# Side-chain swaps in an antibody Fv against thioredoxin

The target was thioredoxin from Obtectomera: MRIEQGYHPSSNTMAIHIKDAEDLKNRLTEAGEKLVVIDFMATWCGPCKMIGPKLEEMAGEMADSIVVLKVDVDECEDIATEYNINSMPTFVFVKSNKKLEEFAGANVDKLRQTILKHK

The starting Fv, with heavy (HC) and light (LC) chains each numbered sequentially: VH: EVQLQESGPSLVKPSQTLSLTCSVTGVSITDFDWNWIRKFPGNKFEYMGYIDDEGDIDYNPSLKSRISFTRDTSKNQFYLKLNSVTTEDTATYYCAISTADIWGAGTTVTVSS VL: DVVMTQSPVSLPVSLGDQASISCRSSQSLTDSKGKTYLHWFLQKPGQSPKLLIYKAYWHFSGVPDRFSGSGSGTDFTFKISRVEAEDLGVYFCFQIKQLPLTFGGGTKLEIK

The two are predicted to dock like this:
């Protein structure tokens, strides 16, 4: 059914699609001291599709200081449960395996400001 | 901050063609799926169909003989035509993005002689 | 077409009450992977519909935690844990599993 098709998270090489909980753990460790922005999303989520490309553009602009990880809540239900995610998009900000902040909603200005604050 | 706005006539005579426009800002219509939905008096909604990001269309079978969708990507608009209207087509018409995540404000169309 | 049946038609409440709205479908809205294709939205007089819950459980952006959805298969429930004045209006379920999309008849949440 075409109305369920949405944004495909793997269309931009500047954002990393998370496969499972082990993959997330490895990517958080690999990020070192870079700011990790975890984008909890779903392919049927309109606001996710609207803000996702903007976050990917920021990832390209700030590749030296941030890493963007995409978690599809339908593919990674266990991760979404662990992080207590109940709405999309939700952005979780992590540095050196420490959660700094999170917020829900497709607010581009807030997303940019939060990245700048913590990077 | 996508915005959708329906526009068109508020009064159409029976047997005429109803033509509506959905004007979109904030996103490109080639990046999303788009829906037409109408609400009859009495809180009854009817899905009319969609035009997807590639321009492919699927109509509600109940309307398929009378309805057509088109789009103009240069104007970032998509359109509804409904032929041979009757008083039973009196409704508020909405456009909506994706799986009806965000809806336009709606435009009320009365079919009356 | 999938027939959606919603009850009650009218739900009078006092502010602070819990509210519960039922939606039933003529066919299962749950696929073999357990994903459920039902949305809930609210329409207030003179306003556009506002999506509240996607896929039976997930909140649309900005939706308060006092709203929740549950159910699977053919039986679904929408709940408000403590009704506030801004919650008044007509609530609808609709299914997105198969075309054409079909809608419940609405439940009017109003002050008794």
């Amino acid at each position: 059914m075409r109305i369920e098709q949405g944004y495909h998270p793997s269309s931009n090489t500047m954002a990393i699609h998370i496969k499972d909980a082990e993959d997330l753990k490895n990517r958080l460790t690999e990020a070192g001291e870079k700011l990790v922005v975890i984008d909890f999303m779903a392919t049927w989520c309109g606001p996710c599709k609207m803000i996702g490309p903007k976050l990917e553009e920021m990832a390209g602009e700030m590749a030296d200081s941030i890493v963007v990880l995409k978690v599809d809540v339908d593919e990674c239900e266990d991760i979404a449960t662990e992080y207590n995610i109940n709405s999309m998009p939700t952005f979780v900000f992590v540095k050196s395996n420490k959660k700094l902040e999170e917020f829900a909603g497709a607010n581009v200005d807030k997303l940019r400001q939060t990245i700048l604050k913590h990077k | 901050e996508v915005q959708l706005q329906e526009s068109g006539p508020s009064l159409v005579k029976p047997s005429q063609t109803l033509s509506l426009t959905c004007s979109v800002t904030g996103v490109s219509i080639t990046d999303f799926d788009w829906n037409w939905i109408r609400k009859f008096p009495g809180n009854k909604f009817e899905y009319m169909g969609y035009i997807d990001d590639e321009g492919d269309i699927d109509y509600n079978p109940s309307l398929k003989s009378r309805i057509s969708f088109t789009r103009d990507t240069s104007k970032n608009q998509f359109y509804l035509k409904l032929n041979s209207v009757t008083t039973e087509d009196t409704a508020t018409y909405y456009c909506a993005i994706s799986t009806a995540d965000i809806w336009g404000a709606g435009t009320t169309v009365t079919v009356s002689s | 077409d999938v027939v959606m049946t919603q009850s009650p038609v009218s739900l009078p409440v006092s502010l602070g009450d819990q509210a519960s709205i039922s939606c039933r479908s003529s066919q299962s809205l749950t696929d073999s992977k357990g994903k459920t294709y039902l949305h809930w939205f609210l329409q207030k007089p003179g306003q556009s519909p506002k999506l509240l819950i996607y896929k039976a459980y997930w909140h649309f952006s900005g939706v308060p935690d006092r709203f929740s959805g549950s159910g699977s298969g053919t039986d679904f429930t929408f709940k408000i844990s403590r009704v506030e004045a801004e919650d008044l209006g007509v609530y609808f379920c609709f299914q997105i599993k198969q075309l054409p999309l079909t809608f419940g008849g609405g439940t009017k949440l109003e002050i008794k």

All structures and outcomes below were computed, so they are plausible predictions that no measurement has checked.

## HC aspartate 53 to glutamate

HC Asp53 formed a salt bridge with target Arg2. Predicted affinity rose with glutamate, and this variant became the baseline. The longer side chain gave up the bridge and only grazed target Lys49, while HC Val27 gained contact with target Met50. That hydrophobic contact may have supplied the benefit.

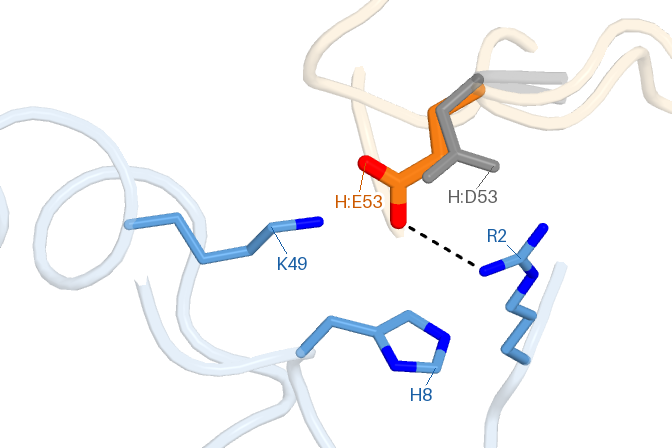
HC aspartate 53 (gray) to glutamate (orange), with target Arg2, His8 and Lys49 in blue. Each close-up shows one of several predicted models, with close polar atoms joined by dashes; the text goes by what most predictions agree on, which may be fewer bonds.

## LC tyrosine 57 to arginine

LC Tyr57 had no lasting contact with the target. The swap raised predicted affinity and was kept. Arginine formed a salt bridge with target Glu77, suggesting that a long, positive side chain suited this acidic patch.

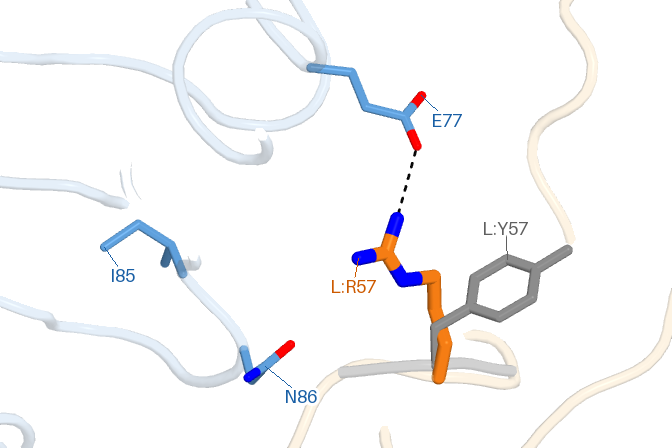
LC tyrosine 57 to arginine, with target Glu77, Ile85 and Asn86.

## LC tyrosine 54 to valine

LC Tyr54, a framework residue, lay against target Trp44 and Cys45. Predicted affinity fell sharply, and the baseline stood. Valine reached only Trp44, probably being too short to replace the ring. HC Val27 also left target Met50, and LC Lys55 lost its salt bridge to target Asp74.

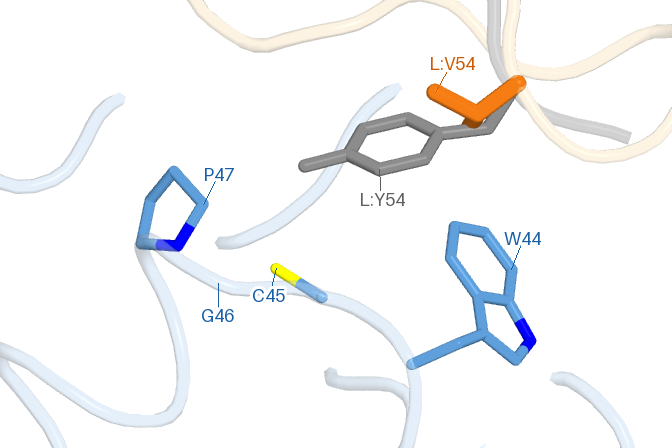
LC tyrosine 54 to valine, with target Trp44 through Pro47.

## LC tyrosine 54 to leucine

Leucine next replaced the same ring beside target Trp44 and Cys45. The fall in predicted affinity was again large, so tyrosine stayed. Leucine also touched only Trp44, suggesting that aliphatic bulk could not substitute for a flat phenol. Also lost were the HC Val27 contact, the LC Arg57 bridge and a hydrogen bond from LC Lys35 to target Asp74.

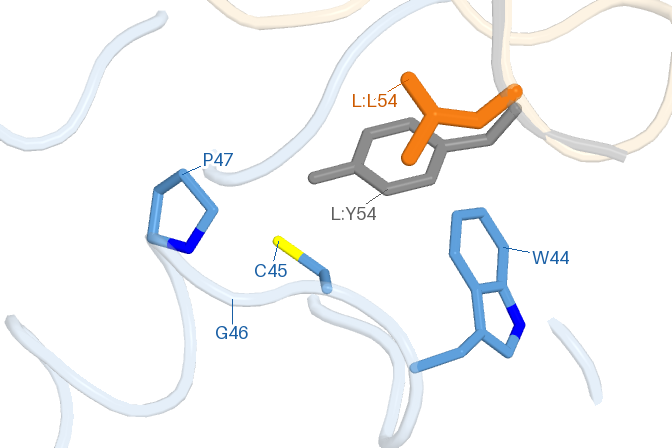
LC tyrosine 54 to leucine, with target Trp44 through Pro47.

## HC valine 27 to threonine

HC Val27 rested against target Met50. Predicted affinity fell with threonine, which was dropped. Though similar in shape, it held no stable contact, perhaps because its hydroxyl suited the nonpolar methionine less than a methyl did.

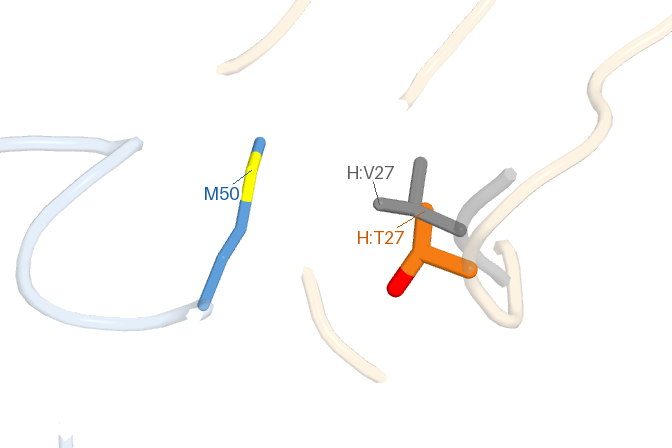
HC valine 27 to threonine, with target Met50.

## LC lysine 35 to serine and LC phenylalanine 60 to tyrosine

LC Lys35 formed salt bridges with target Asp74 and Glu77, also lying along Asp74 and hydrogen-bonding to its backbone. LC Phe60 touched target Pro47. Predicted affinity fell steeply, and neither swap was kept. Tyrosine preserved the proline contact, but serine merely brushed Asp74, and HC Val27 left target Met50. The missing charge was the likelier cause, although the swaps were not tested separately.

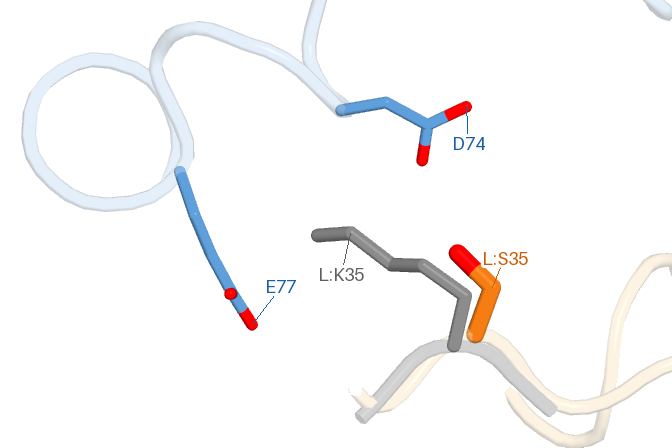
LC lysine 35 to serine, with target Asp74 and Glu77.

## HC isoleucine 97 to tyrosine and HC isoleucine 102 to leucine

Both isoleucines made only glancing contact with target Met50. The pair of swaps lowered predicted affinity and was discarded. Tyrosine met target Gly46, while leucine found no regular partner. HC Val2 and Val27 lost Met50, and HC Asp31 lost its backbone hydrogen bond to target Lys49. Either swap may have displaced these neighbors.

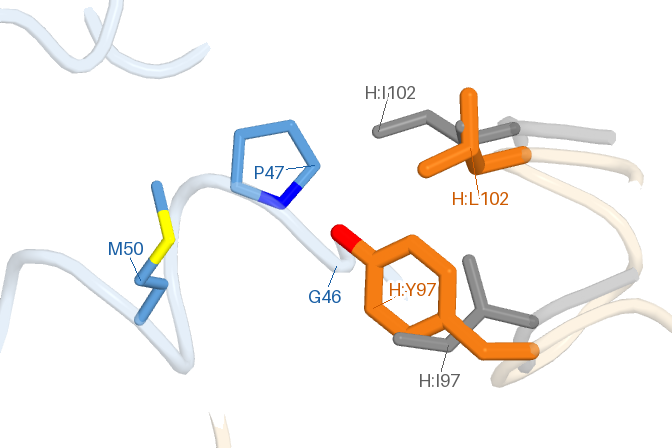
HC isoleucine 97 to tyrosine and isoleucine 102 to leucine, with target Gly46, Pro47 and Met50.

## LC histidine 59 to glycine

LC His59 touched target Ser87 and shared a backbone hydrogen bond with target Asn86. Predicted affinity rose, and glycine joined the baseline. Its backbone bonded to both Asn86 and target Met88. Nearby, LC Ser61 gained contact with target Pro47 and hydrogen bonds to the target backbone at Met88 and Ala106. Removing the side chain probably let the two backbones pair more closely.

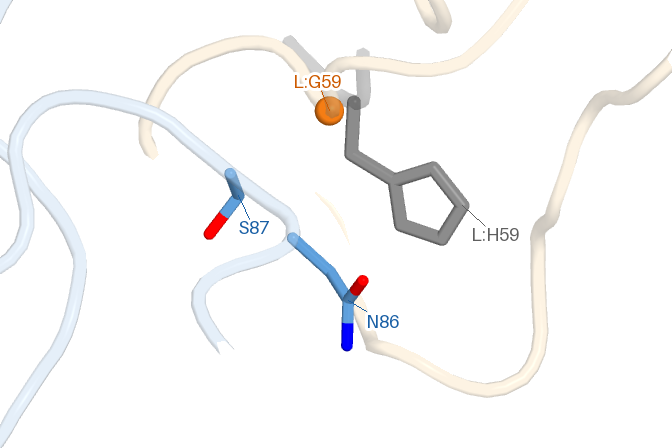
LC histidine 59 to glycine, with target Asn86 and Ser87.

## LC tryptophan 58 to serine

LC Trp58 nestled among target Trp44, Val73, Ile85, Asn86 and Met88. Predicted affinity fell far below the baseline, and tryptophan was retained. The variant could not be placed reliably on the target, leaving its contacts unknown. Small, polar serine presumably could not fill this largely hydrophobic site.

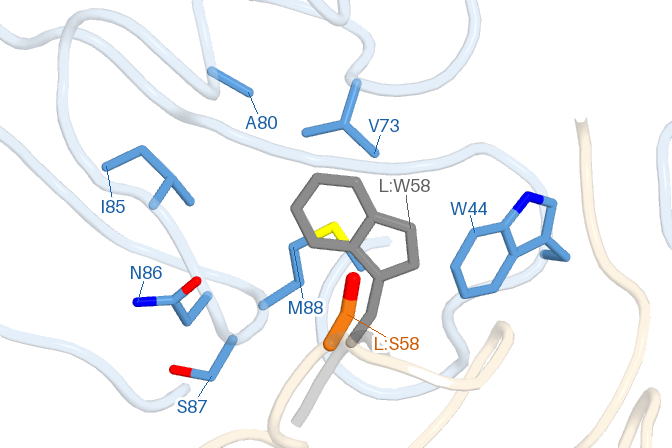
LC tryptophan 58 to serine, laid onto the baseline pose, with target residues including Trp44, Val73, Ile85 and Met88.

## LC tyrosine 54 to valine, alongside LC Gly59

LC Tyr54 still covered target Trp44 and Cys45 when valine was retried. Predicted affinity fell, less severely this time, and the swap was again dropped. Valine kept only Trp44, and LC Lys35 lost its bridge to target Glu77. A new contact between HC Ile97 and target Met50 apparently did not compensate.

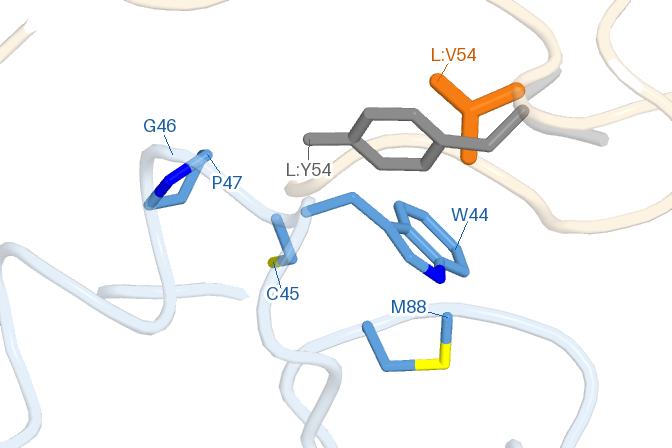
LC tyrosine 54 to valine, with target Trp44 through Pro47 and Met88.

## HC tyrosine 50 to lysine

HC Tyr50 had no consistent target partner. Predicted affinity was essentially unchanged, and the baseline stood. Lysine only skimmed target Arg2, so neither residue seemed to contribute much.

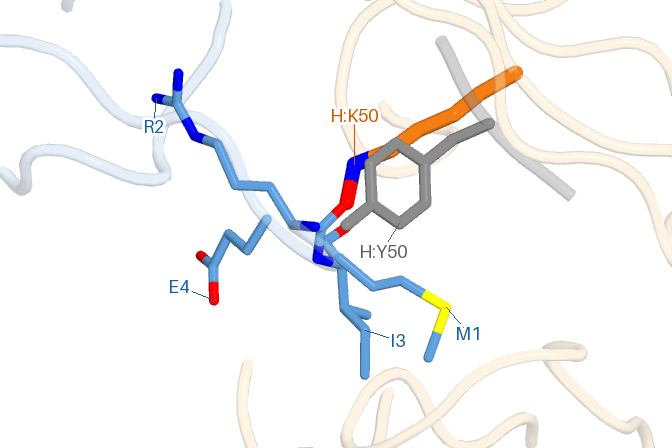
HC tyrosine 50 to lysine, with target Met1 through Glu4.

## HC alanine 100 to glycine and LC tyrosine 37 to histidine

Neither old residue steadily engaged the target in this baseline. Together the swaps raised predicted affinity, and both were carried forward. The new residues held no lasting contacts either, and LC Lys55 lost its bridge to target Asp74. The contacts did not explain the gain, and neither swap could be credited alone.

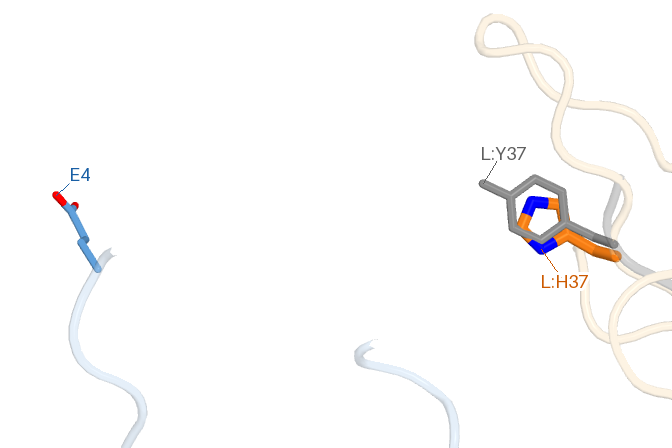
LC tyrosine 37 to histidine, with target Glu4.

## LC glycine 59 to histidine

LC Gly59 paired with the target backbone at Asn86 and Met88. With histidine restored, predicted affinity fell, so glycine stayed. Histidine kept the Asn86 bond and regained target Ser87 but lost Met88. LC Ser61 left target Pro47, and LC Arg57 lost hydrogen bonds it had by then formed to target Ile85 and Asn86. This supported the idea that a side chain here hindered the loop's fit.

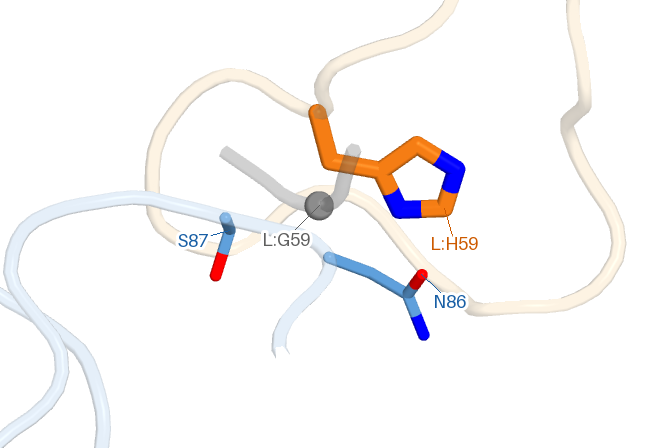
LC glycine 59 to histidine, with target Asn86 and Ser87.

## HC aspartate 31 to glutamate and LC tryptophan 58 to serine

The HC Asp31 backbone bonded to target Lys49, while LC Trp58 occupied its site between target Trp44 and Met88. Predicted affinity fell heavily, and both swaps were discarded. No dependable arrangement of the complex emerged. Serine alone had done the same earlier, so it probably sufficed here, leaving glutamate's effect unknown.

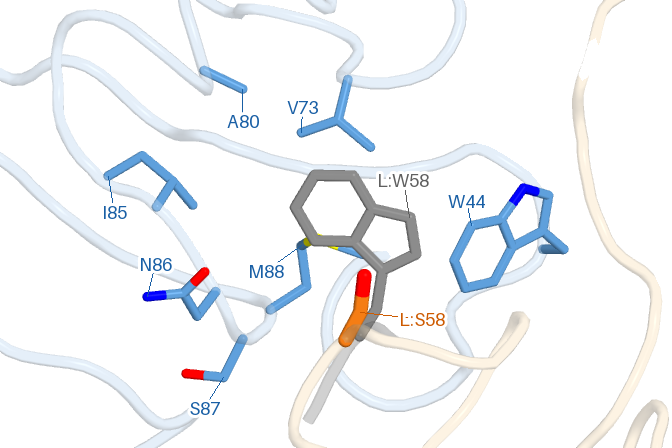
LC tryptophan 58 to serine, laid onto the baseline pose, with target residues including Trp44, Val73, Ile85 and Met88.

## HC aspartate 101 to isoleucine

HC Asp101 hydrogen-bonded to the backbone of target Gly46 and leaned on target Pro47. A large fall in predicted affinity left the baseline in place. Isoleucine scarcely reached either residue, and LC Tyr54 moved its hydrogen bond on the target backbone from Gly46 to Met88. The Gly46 backbone likely needed a polar partner, which isoleucine could not provide.

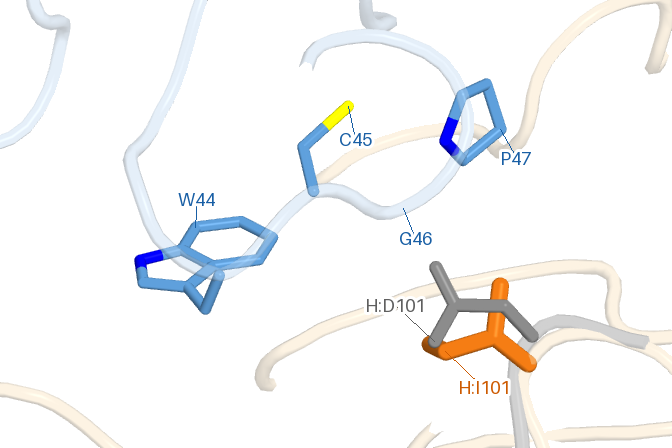
HC aspartate 101 to isoleucine, with target Trp44 through Pro47.

## The final design

The best design carried HC Glu53 and Gly100 with LC His37, Arg57 and Gly59. Its predicted affinity was far above that of the starting Fv, and its interface was modelled with confidence.

Its sequence: VH: EVQLQESGPSLVKPSQTLSLTCSVTGVSITDFDWNWIRKFPGNKFEYMGYIDEEGDIDYNPSLKSRISFTRDTSKNQFYLKLNSVTTEDTATYYCAISTGDIWGAGTTVTVSS VL: DVVMTQSPVSLPVSLGDQASISCRSSQSLTDSKGKTHLHWFLQKPGQSPKLLIYKARWGFSGVPDRFSGSGSGTDFTFKISRVEAEDLGVYFCFQIKQLPLTFGGGTKLEIK

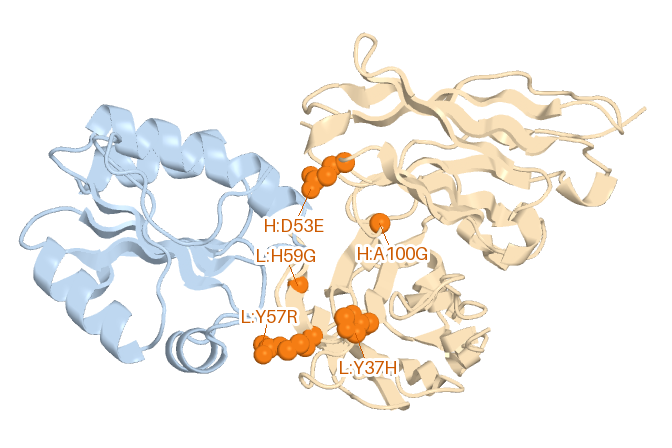
The final complex, with the target pale blue, the binder pale orange and side chains that differ from the start as orange spheres.

## What this target wants from a binder

The predictions favored an interface centered on the second LC binding loop. LC Trp58 supplied a large aromatic anchor among target Trp44, Val73, Ile85 and Met88, with framework LC Tyr54 covering target Trp44 and Cys45. Glycine at LC 59 appeared to let the loop, including LC Ser61, pair with the target backbone.

Around this core, they favored long, positive side chains: LC Lys35 at target Asp74 and Glu77, and LC Arg57, which ended up hydrogen-bonding to target Ile85 and Asn86. On the HC, a small hydrogen-bond acceptor, Asp101, suited target Gly46, while nonpolar Val2 and Phe32 covered target Met50.

The predictions disfavored serine at LC 58, aliphatic residues at LC 54, histidine at LC 59, threonine at HC 27 and isoleucine at HC 101. Removing the LC 35 charge and enlarging HC 97 also looked unfavorable, though each was seen only alongside a second swap.